# Fitting a minibinder to a Vibrio CopG family regulator

A phenylalanine on one of the target's strands sits cupped by side chains from both helices of a 75-residue minibinder. The target is a CopG family transcriptional regulator from Vibrio, and the site also takes in its helices and its N-terminal strand, which pairs with a strand of the binder.

Target sequence: MNTITMTDEQSKKLEELVSISGHNNPLDLINEALTLYEFKVAEEKEGRFLASIDKESKQYFRVSLSRDAK

Starting binder: SGPGEMELDLTQEDFENILKIIEFLKIVVAALEEVQRQGRSTPKIERMLRYNQILLELLQAFAEKFRRAEAAKNN

The predicted pose of the binder on its target:
Amino acid sequence: MNTITMTDEQSKKLEELVSISGHNNPLDLINEALTLYEFKVAEEKEGRFLASIDKESKQYFRVSLSRDAK
Amino acid sequence: SGPGEMELDLTQEDFENILKIIEFLKIVVAALEEVQRQGRSTPKIERMLRYNQILLELLQAFAEKFRRAEAAKNN
Repeated sequence: MNTITMTDEQSKKLEELVSISGHNNPLDLINEALTLYEFKVAEEKEGRFLASIDKESKQYFRVSLSRDAK
Repeated sequence: SGPGEMELDLTQEDFENILKIIEFLKIVVAALEEVQRQGRSTPKIERMLRYNQILLELLQAFAEKFRRAEAAKNN
């Protein structure tokens, strides 16, 4: 275990993320991101991929490394 | 109080999870940047990119501070 100290600039950036996302602390942000990562990994093992789709515009992009397709 | 500093207690497991998230965020940022290179950027894409870039920067800083703390224990 290690204690890390955030700088004033890092704390301000975290406050901005909290304002956008509605999370109350950085560990909640970390846990949400980890859940998405694990979902992405699990789906790729099954031959699927994570994508973002905008319902209104139908804009679509794949969340994958183009270089690592193989 | 005062300068806005905060502390986080990170375990080895937290550090390993942060590294996985860093790799995921790099993928997300790269995908959003590709959308921009294709000329398909929108205000929503710009906001998503900014959010993920800020989160990526924060987590990279956390991982670096954790590594430095580990190195100090071995030095």

All structures here are models, and the binding outcomes are predicted from them rather than measured. Each trial makes substitutions in the incumbent, the best binder so far, and is compared with it.

## Trial 1: p.Ile45Gly + p.Lys65Ser

In the binder's second helix, Ile45 touches that target phenylalanine, Phe61, while Lys65 meets target Ile4 and hydrogen-bonds to the Thr5 backbone. The prediction: essentially no change in binding, so the incumbent stays. Ser65 keeps only the Ile4 contact and Gly45 has no steady partner, suggesting that the lost interactions are dispensable.

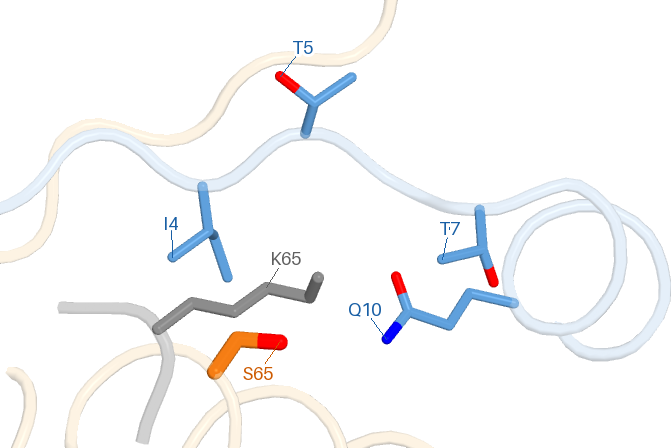
Binder p.Lys65Ser, with the old side chain gray and the new one orange, near target Ile4, Thr5, Thr7 and Gln10 in blue. Here and below, any dashes link polar atoms that lie close in one sampled model; some don't hold up in repeat predictions, and the text doesn't count them.

## Trial 2: p.Lys20Arg + p.Ile21Arg

In the first helix, binder Lys20 rests on target Tyr37, and binder Ile21 on target Ile30, Ala33 and Leu34. The pair is predicted to be detrimental to binding. The variant cannot be placed reliably; a charge in that hydrophobic patch is a plausible cause, though neither substitution is isolated.

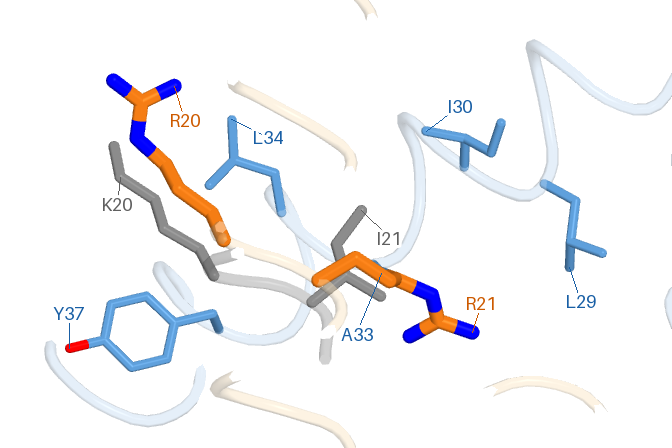
Binder p.Lys20Arg + p.Ile21Arg near target Ile30, Ala33, Leu34 and Tyr37.

## Trial 3: p.Lys20Met

Binder Lys20, against target Tyr37, now changes alone. With methionine there, predicted affinity drops. The new contacts are uncertain, but the position may prefer lysine's charged tip, since target Glu38 lies nearby.

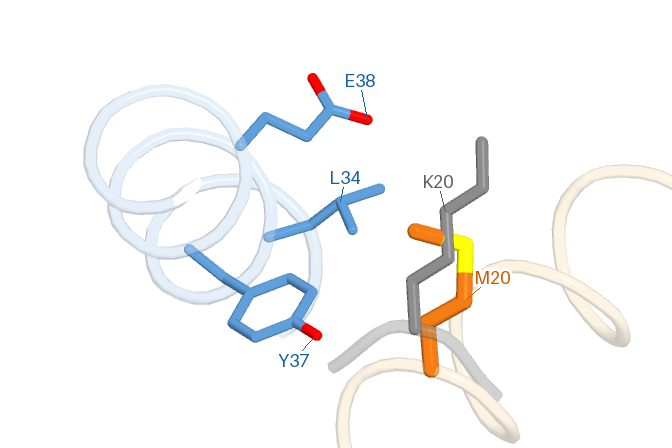
Binder p.Lys20Met beside target Leu34, Tyr37 and Glu38.

## Trial 4: p.Phe62Trp

Phe62, in the binder's second helix, leans on target Ile4 and Met6. The computed verdict on tryptophan: a loss. No dependable arrangement emerges, perhaps because the double ring is too bulky for this space.

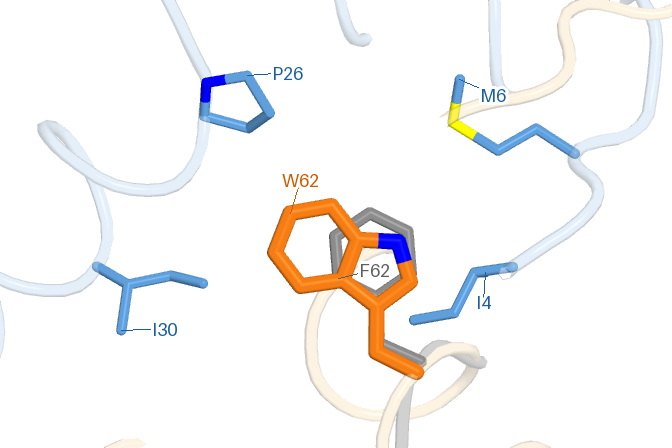
Binder p.Phe62Trp among target Ile4, Met6, Pro26 and Ile30.

## Trial 5: p.Phe62Met

The same binder ring, against target Ile4 and Met6, gives way to methionine. Modelled binding gets far better, and this becomes the incumbent. Met62 keeps both partners and adds target Leu14, so a flexible hydrophobic chain seems to fit better than a ring. Elsewhere, binder Lys20 gains a salt bridge to target Glu38, while bridges to target Lys13 and Glu16 disappear.

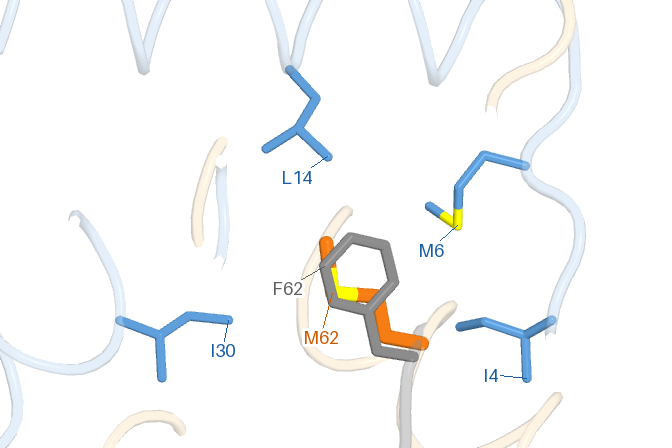
Binder p.Phe62Met among target Ile4, Met6, Leu14 and Ile30.

## Trial 6: p.Asn17Ser + p.Met62Gln

Binder Asn17, in the first helix, touches target Leu34, and binder Met62 contacts target Ile4, Met6 and Leu14. The prediction: a far worse binder. Its placement is uncertain. Glutamine's polar amide probably suits Met62's greasy surroundings poorly, although Ser17 may contribute.

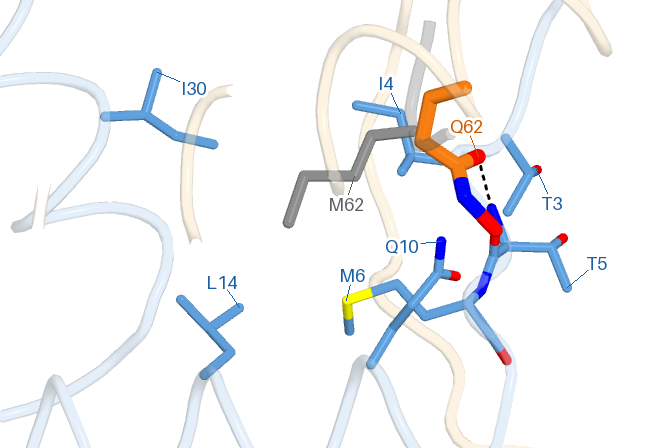
Binder p.Met62Gln with target Ile4, Met6, Leu14 and Ile30.

## Trial 7: p.Leu10Asn + p.Glu70His

On the binder's strand, Leu10 pairs its backbone with target Asn2 and lies against Ile4; binder Glu70, in the second helix, hydrogen-bonds to the same Asn2. Together, the substitutions are predicted to be severely detrimental. The model settles on no trustworthy complex, and lost hydrophobic packing, a lost hydrogen bond or both could be responsible.

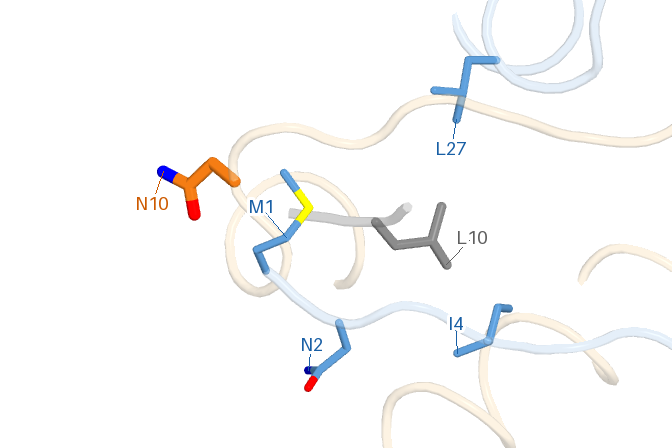
Binder p.Leu10Asn, laid onto the incumbent's pose, near target Asn2, Ile4 and Leu27.

## Trial 8: p.Glu7Ile + p.Ile45Asn

The binder's strand residue Glu7 touches target Thr3, and in this incumbent binder Ile45 meets target Gln59. With both replaced, predicted affinity is about preserved, and the incumbent stays. Ile7 only grazes the target strand, while Asn45 hydrogen-bonds to Gln59. Position 45 again looks tolerant.

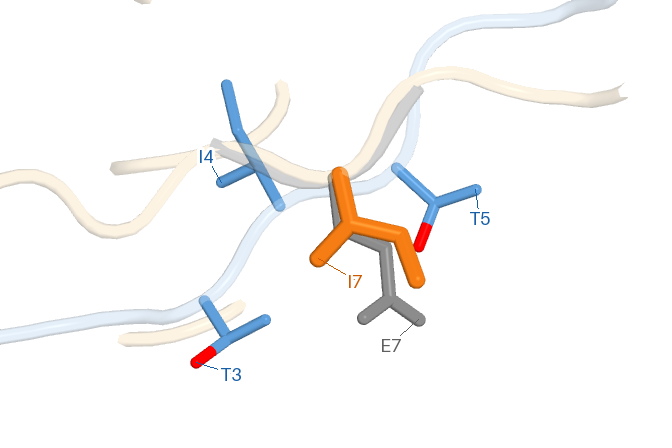
Binder p.Glu7Ile alongside target Thr3, Ile4 and Thr5.

## Trial 9: p.Glu7Met + p.Phe24Ile

Binder Glu7 sits by target Thr3, while Phe24, in the binder's first helix, spans target Leu36, Tyr37, Lys40 and Leu50. The computed verdict: a large loss. Met7 still touches Thr3, but Ile24 retains only Tyr37. Losing the broad ring is the likelier cause, though it is not tested alone.

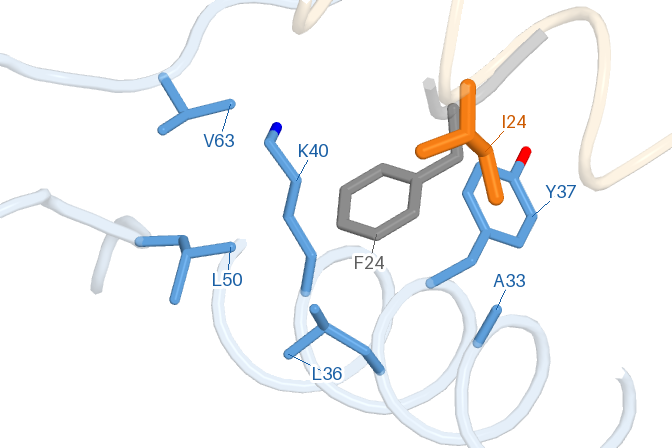
Binder p.Phe24Ile facing target Leu36, Tyr37, Lys40 and Leu50.

## Trial 10: p.Leu58Arg

Leu58, in the binder's second helix, nestles against target Gln10, Lys13 and Leu14. With arginine, modelled binding gets far worse. No reliable contacts can be read, but a positive charge would plausibly be unwelcome between Lys13 and hydrophobic Leu14.

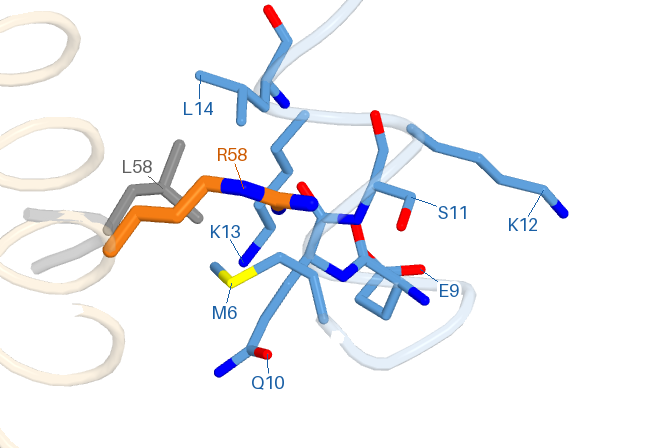
Binder p.Leu58Arg, laid onto the incumbent's pose, near target Gln10, Lys13 and Leu14.

## Trial 11: p.Leu10Ile + p.Tyr51Ser

Binder Leu10 engages target Asn2 and Ile4, and Tyr51, in the binder's second helix, covers target Leu17 and Ile20. The prediction: a much weaker binder. Ile10 keeps its partners and adds target Leu27, while Ser51 hardly reaches Leu17. Binder Leu8 also loses target Ile4, so either a disturbed strand or the missing ring could matter.

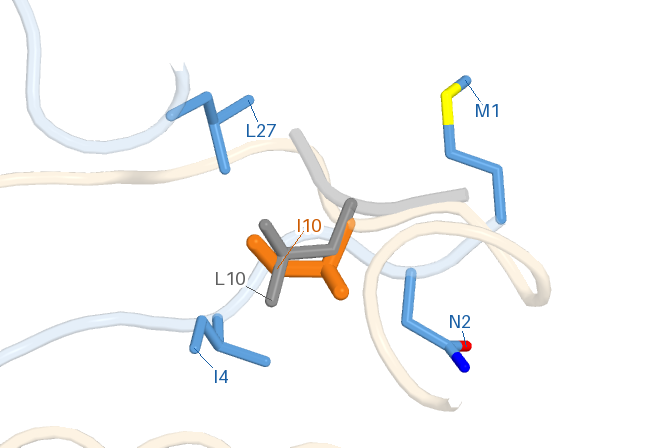
Binder p.Leu10Ile near target Asn2, Ile4 and Leu27.

## Trial 12: p.Leu55Phe

Leu55, in the binder's second helix, touches only target Leu17. Phenylalanine is predicted to be beneficial and is carried forward. The ring keeps Leu17 and extends to target Leu29 and Ala33, apparently filling hydrophobic space beyond leucine's reach.

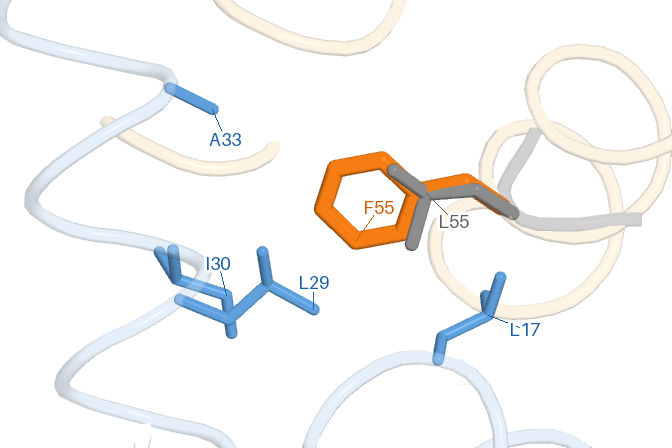
Binder p.Leu55Phe among target Leu17, Leu29, Ile30 and Ala33.

## Trial 13: p.Asp9Tyr

On the binder's strand, Asp9 touches target Met1 and hydrogen-bonds to Thr3. With tyrosine, expected affinity is roughly preserved, and the incumbent stays. Tyr9 lies against both residues, and that packing may offset the lost hydrogen bond.

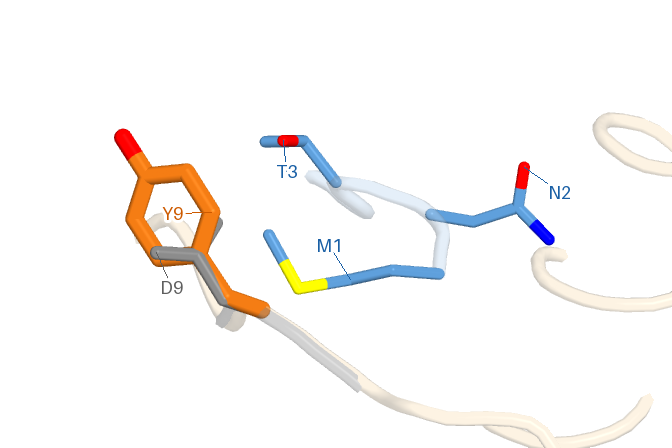
Binder p.Asp9Tyr alongside target Met1, Asn2 and Thr3.

## Trial 14: p.Ile21Val + p.Ile54Thr

Binder Ile21 contacts target Ile30, Ala33 and Leu34; Ile54, in the binder's second helix, contacts target Lys13 and Leu17. The computed verdict: a gain, and both substitutions join the incumbent. Thr54 keeps its partners, while Val21 releases Ile30 and binder Phe55 shifts onto it from Ala33. Trimming may let the helices settle better, but neither substitution can take sole credit.

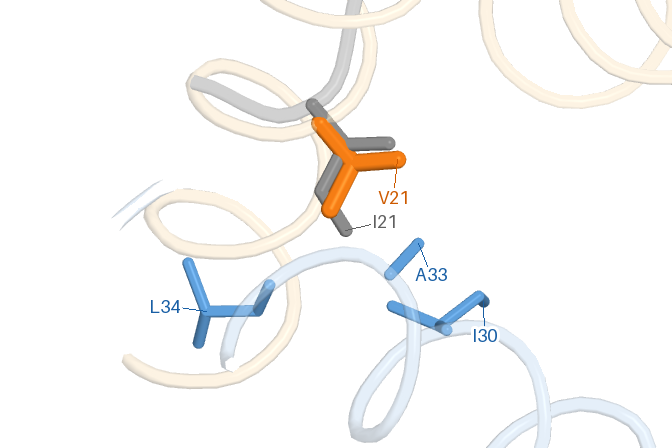
Binder p.Ile21Val facing target Ile30, Ala33 and Leu34.

## Trial 15: p.Tyr51Asp

Binder Tyr51 covers target Leu17 and Ile20 and now hydrogen-bonds to the Leu17 backbone. With aspartate, modelled binding stays about where it was, leaving the incumbent in place. Asp51 merely touches Leu17, so the ring seems dispensable. That casts suspicion on p.Leu10Ile in trial 11, although the background and replacement differ.

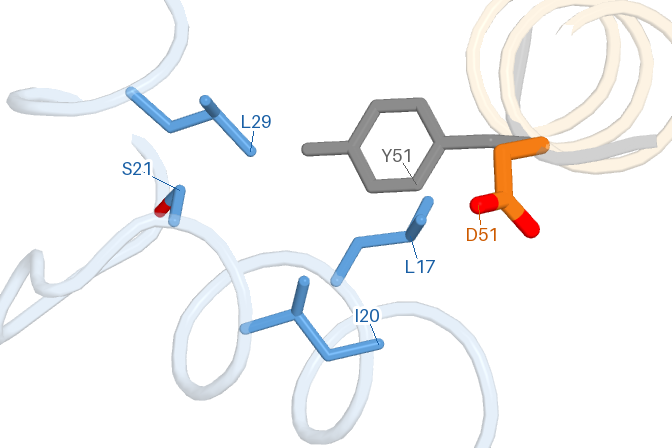
Binder p.Tyr51Asp beside target Leu17, Ile20 and Ser21.

## Trial 16: p.Val21Met

Binder Val21 sits against target Ala33 and Leu34. The prediction for methionine: a far worse binder. Met21 regains target Ile30, but binder Ile18, Lys20 and Phe24 lose target Ile30, Tyr37 and Leu36, respectively. The longer chain probably wedges its own helix out of position.

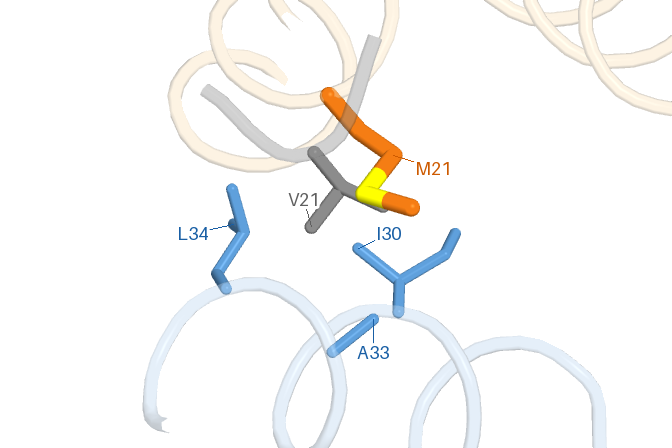
Binder p.Val21Met facing target Ile30, Ala33 and Leu34.

## Trial 17: p.Leu10Tyr + p.Leu32Met

Binder Leu10 engages target Asn2 and Ile4, and Leu32, in the binder's first helix, touches target Phe61. The pair is predicted to be strongly detrimental. Both new residues keep those partners and Tyr10 adds target Thr3, but binder Met62 loses target Leu14 and binder Phe66 loses Asn2. Tyrosine may crowd its neighbours, though Met32 cannot be cleared.

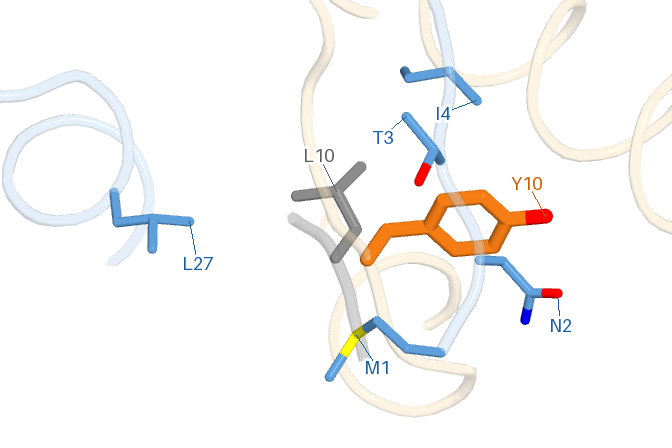
Binder p.Leu10Tyr near target Asn2, Thr3, Ile4 and Leu27.

## Trial 18: p.Lys44His

Lys44, in the binder's second helix, forms a salt bridge with target Asp54. With histidine, predicted affinity is about preserved, and the incumbent stays. His44 finds no lasting partner, suggesting that the bridge adds little.

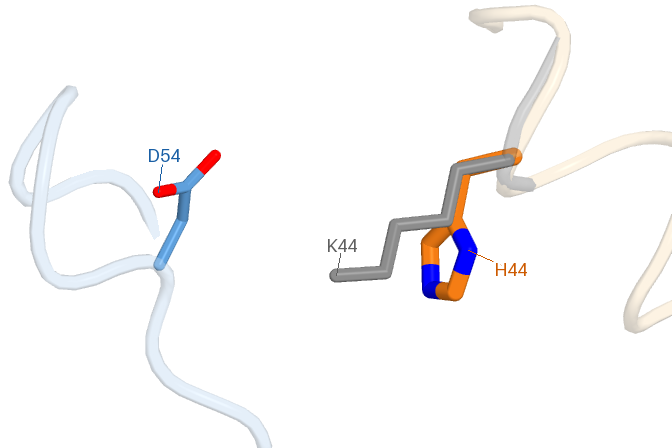
Binder p.Lys44His near target Asp54.

## The resulting design

The best design is the variant from trial 14, carrying p.Ile21Val + p.Ile54Thr + p.Leu55Phe + p.Phe62Met. It is predicted to bind far better than the start, with a confidently modelled interface.

Final binder: SGPGEMELDLTQEDFENILKVIEFLKIVVAALEEVQRQGRSTPKIERMLRYNQTFLELLQAMAEKFRRAEAAKNN

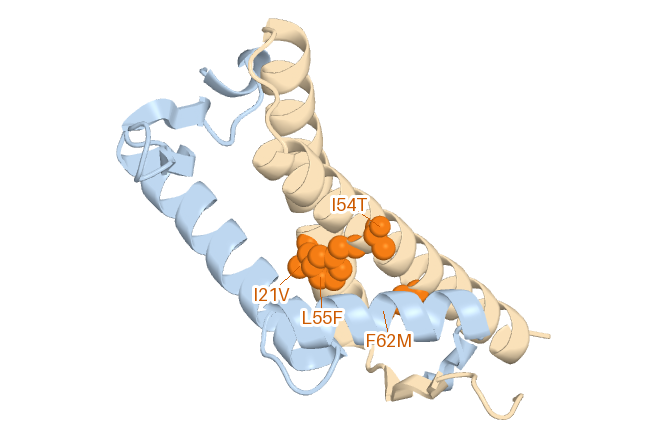
The whole final complex, with the target pale blue, the binder pale orange and side chains that differ from the start as orange spheres.

## What this target wants

The predictions favor a binder strand paired with the target's N-terminal strand, backed by hydrophobic side chains of well-matched size. Binder position 62 does best with flexible methionine against target Ile4, Met6 and Leu14, and position 55 with phenylalanine reaching target Leu17, Leu29 and Ile30. Position 21 suits a compact side chain against target Ala33 and Leu34, with valine favored when accompanied by binder Thr54.

They also favor keeping binder Lys20 and Leu58 and, on the evidence of paired substitutions only, Leu10 and Phe24. Binder positions 7, 9, 44, 45, 51 and 65 each tolerate at least one replacement, even where a hydrogen bond or salt bridge is lost. The changes to avoid, by these predictions, are charged or polar groups at the hydrophobic positions 21, 58 and 62, and excess bulk at 21 or 62.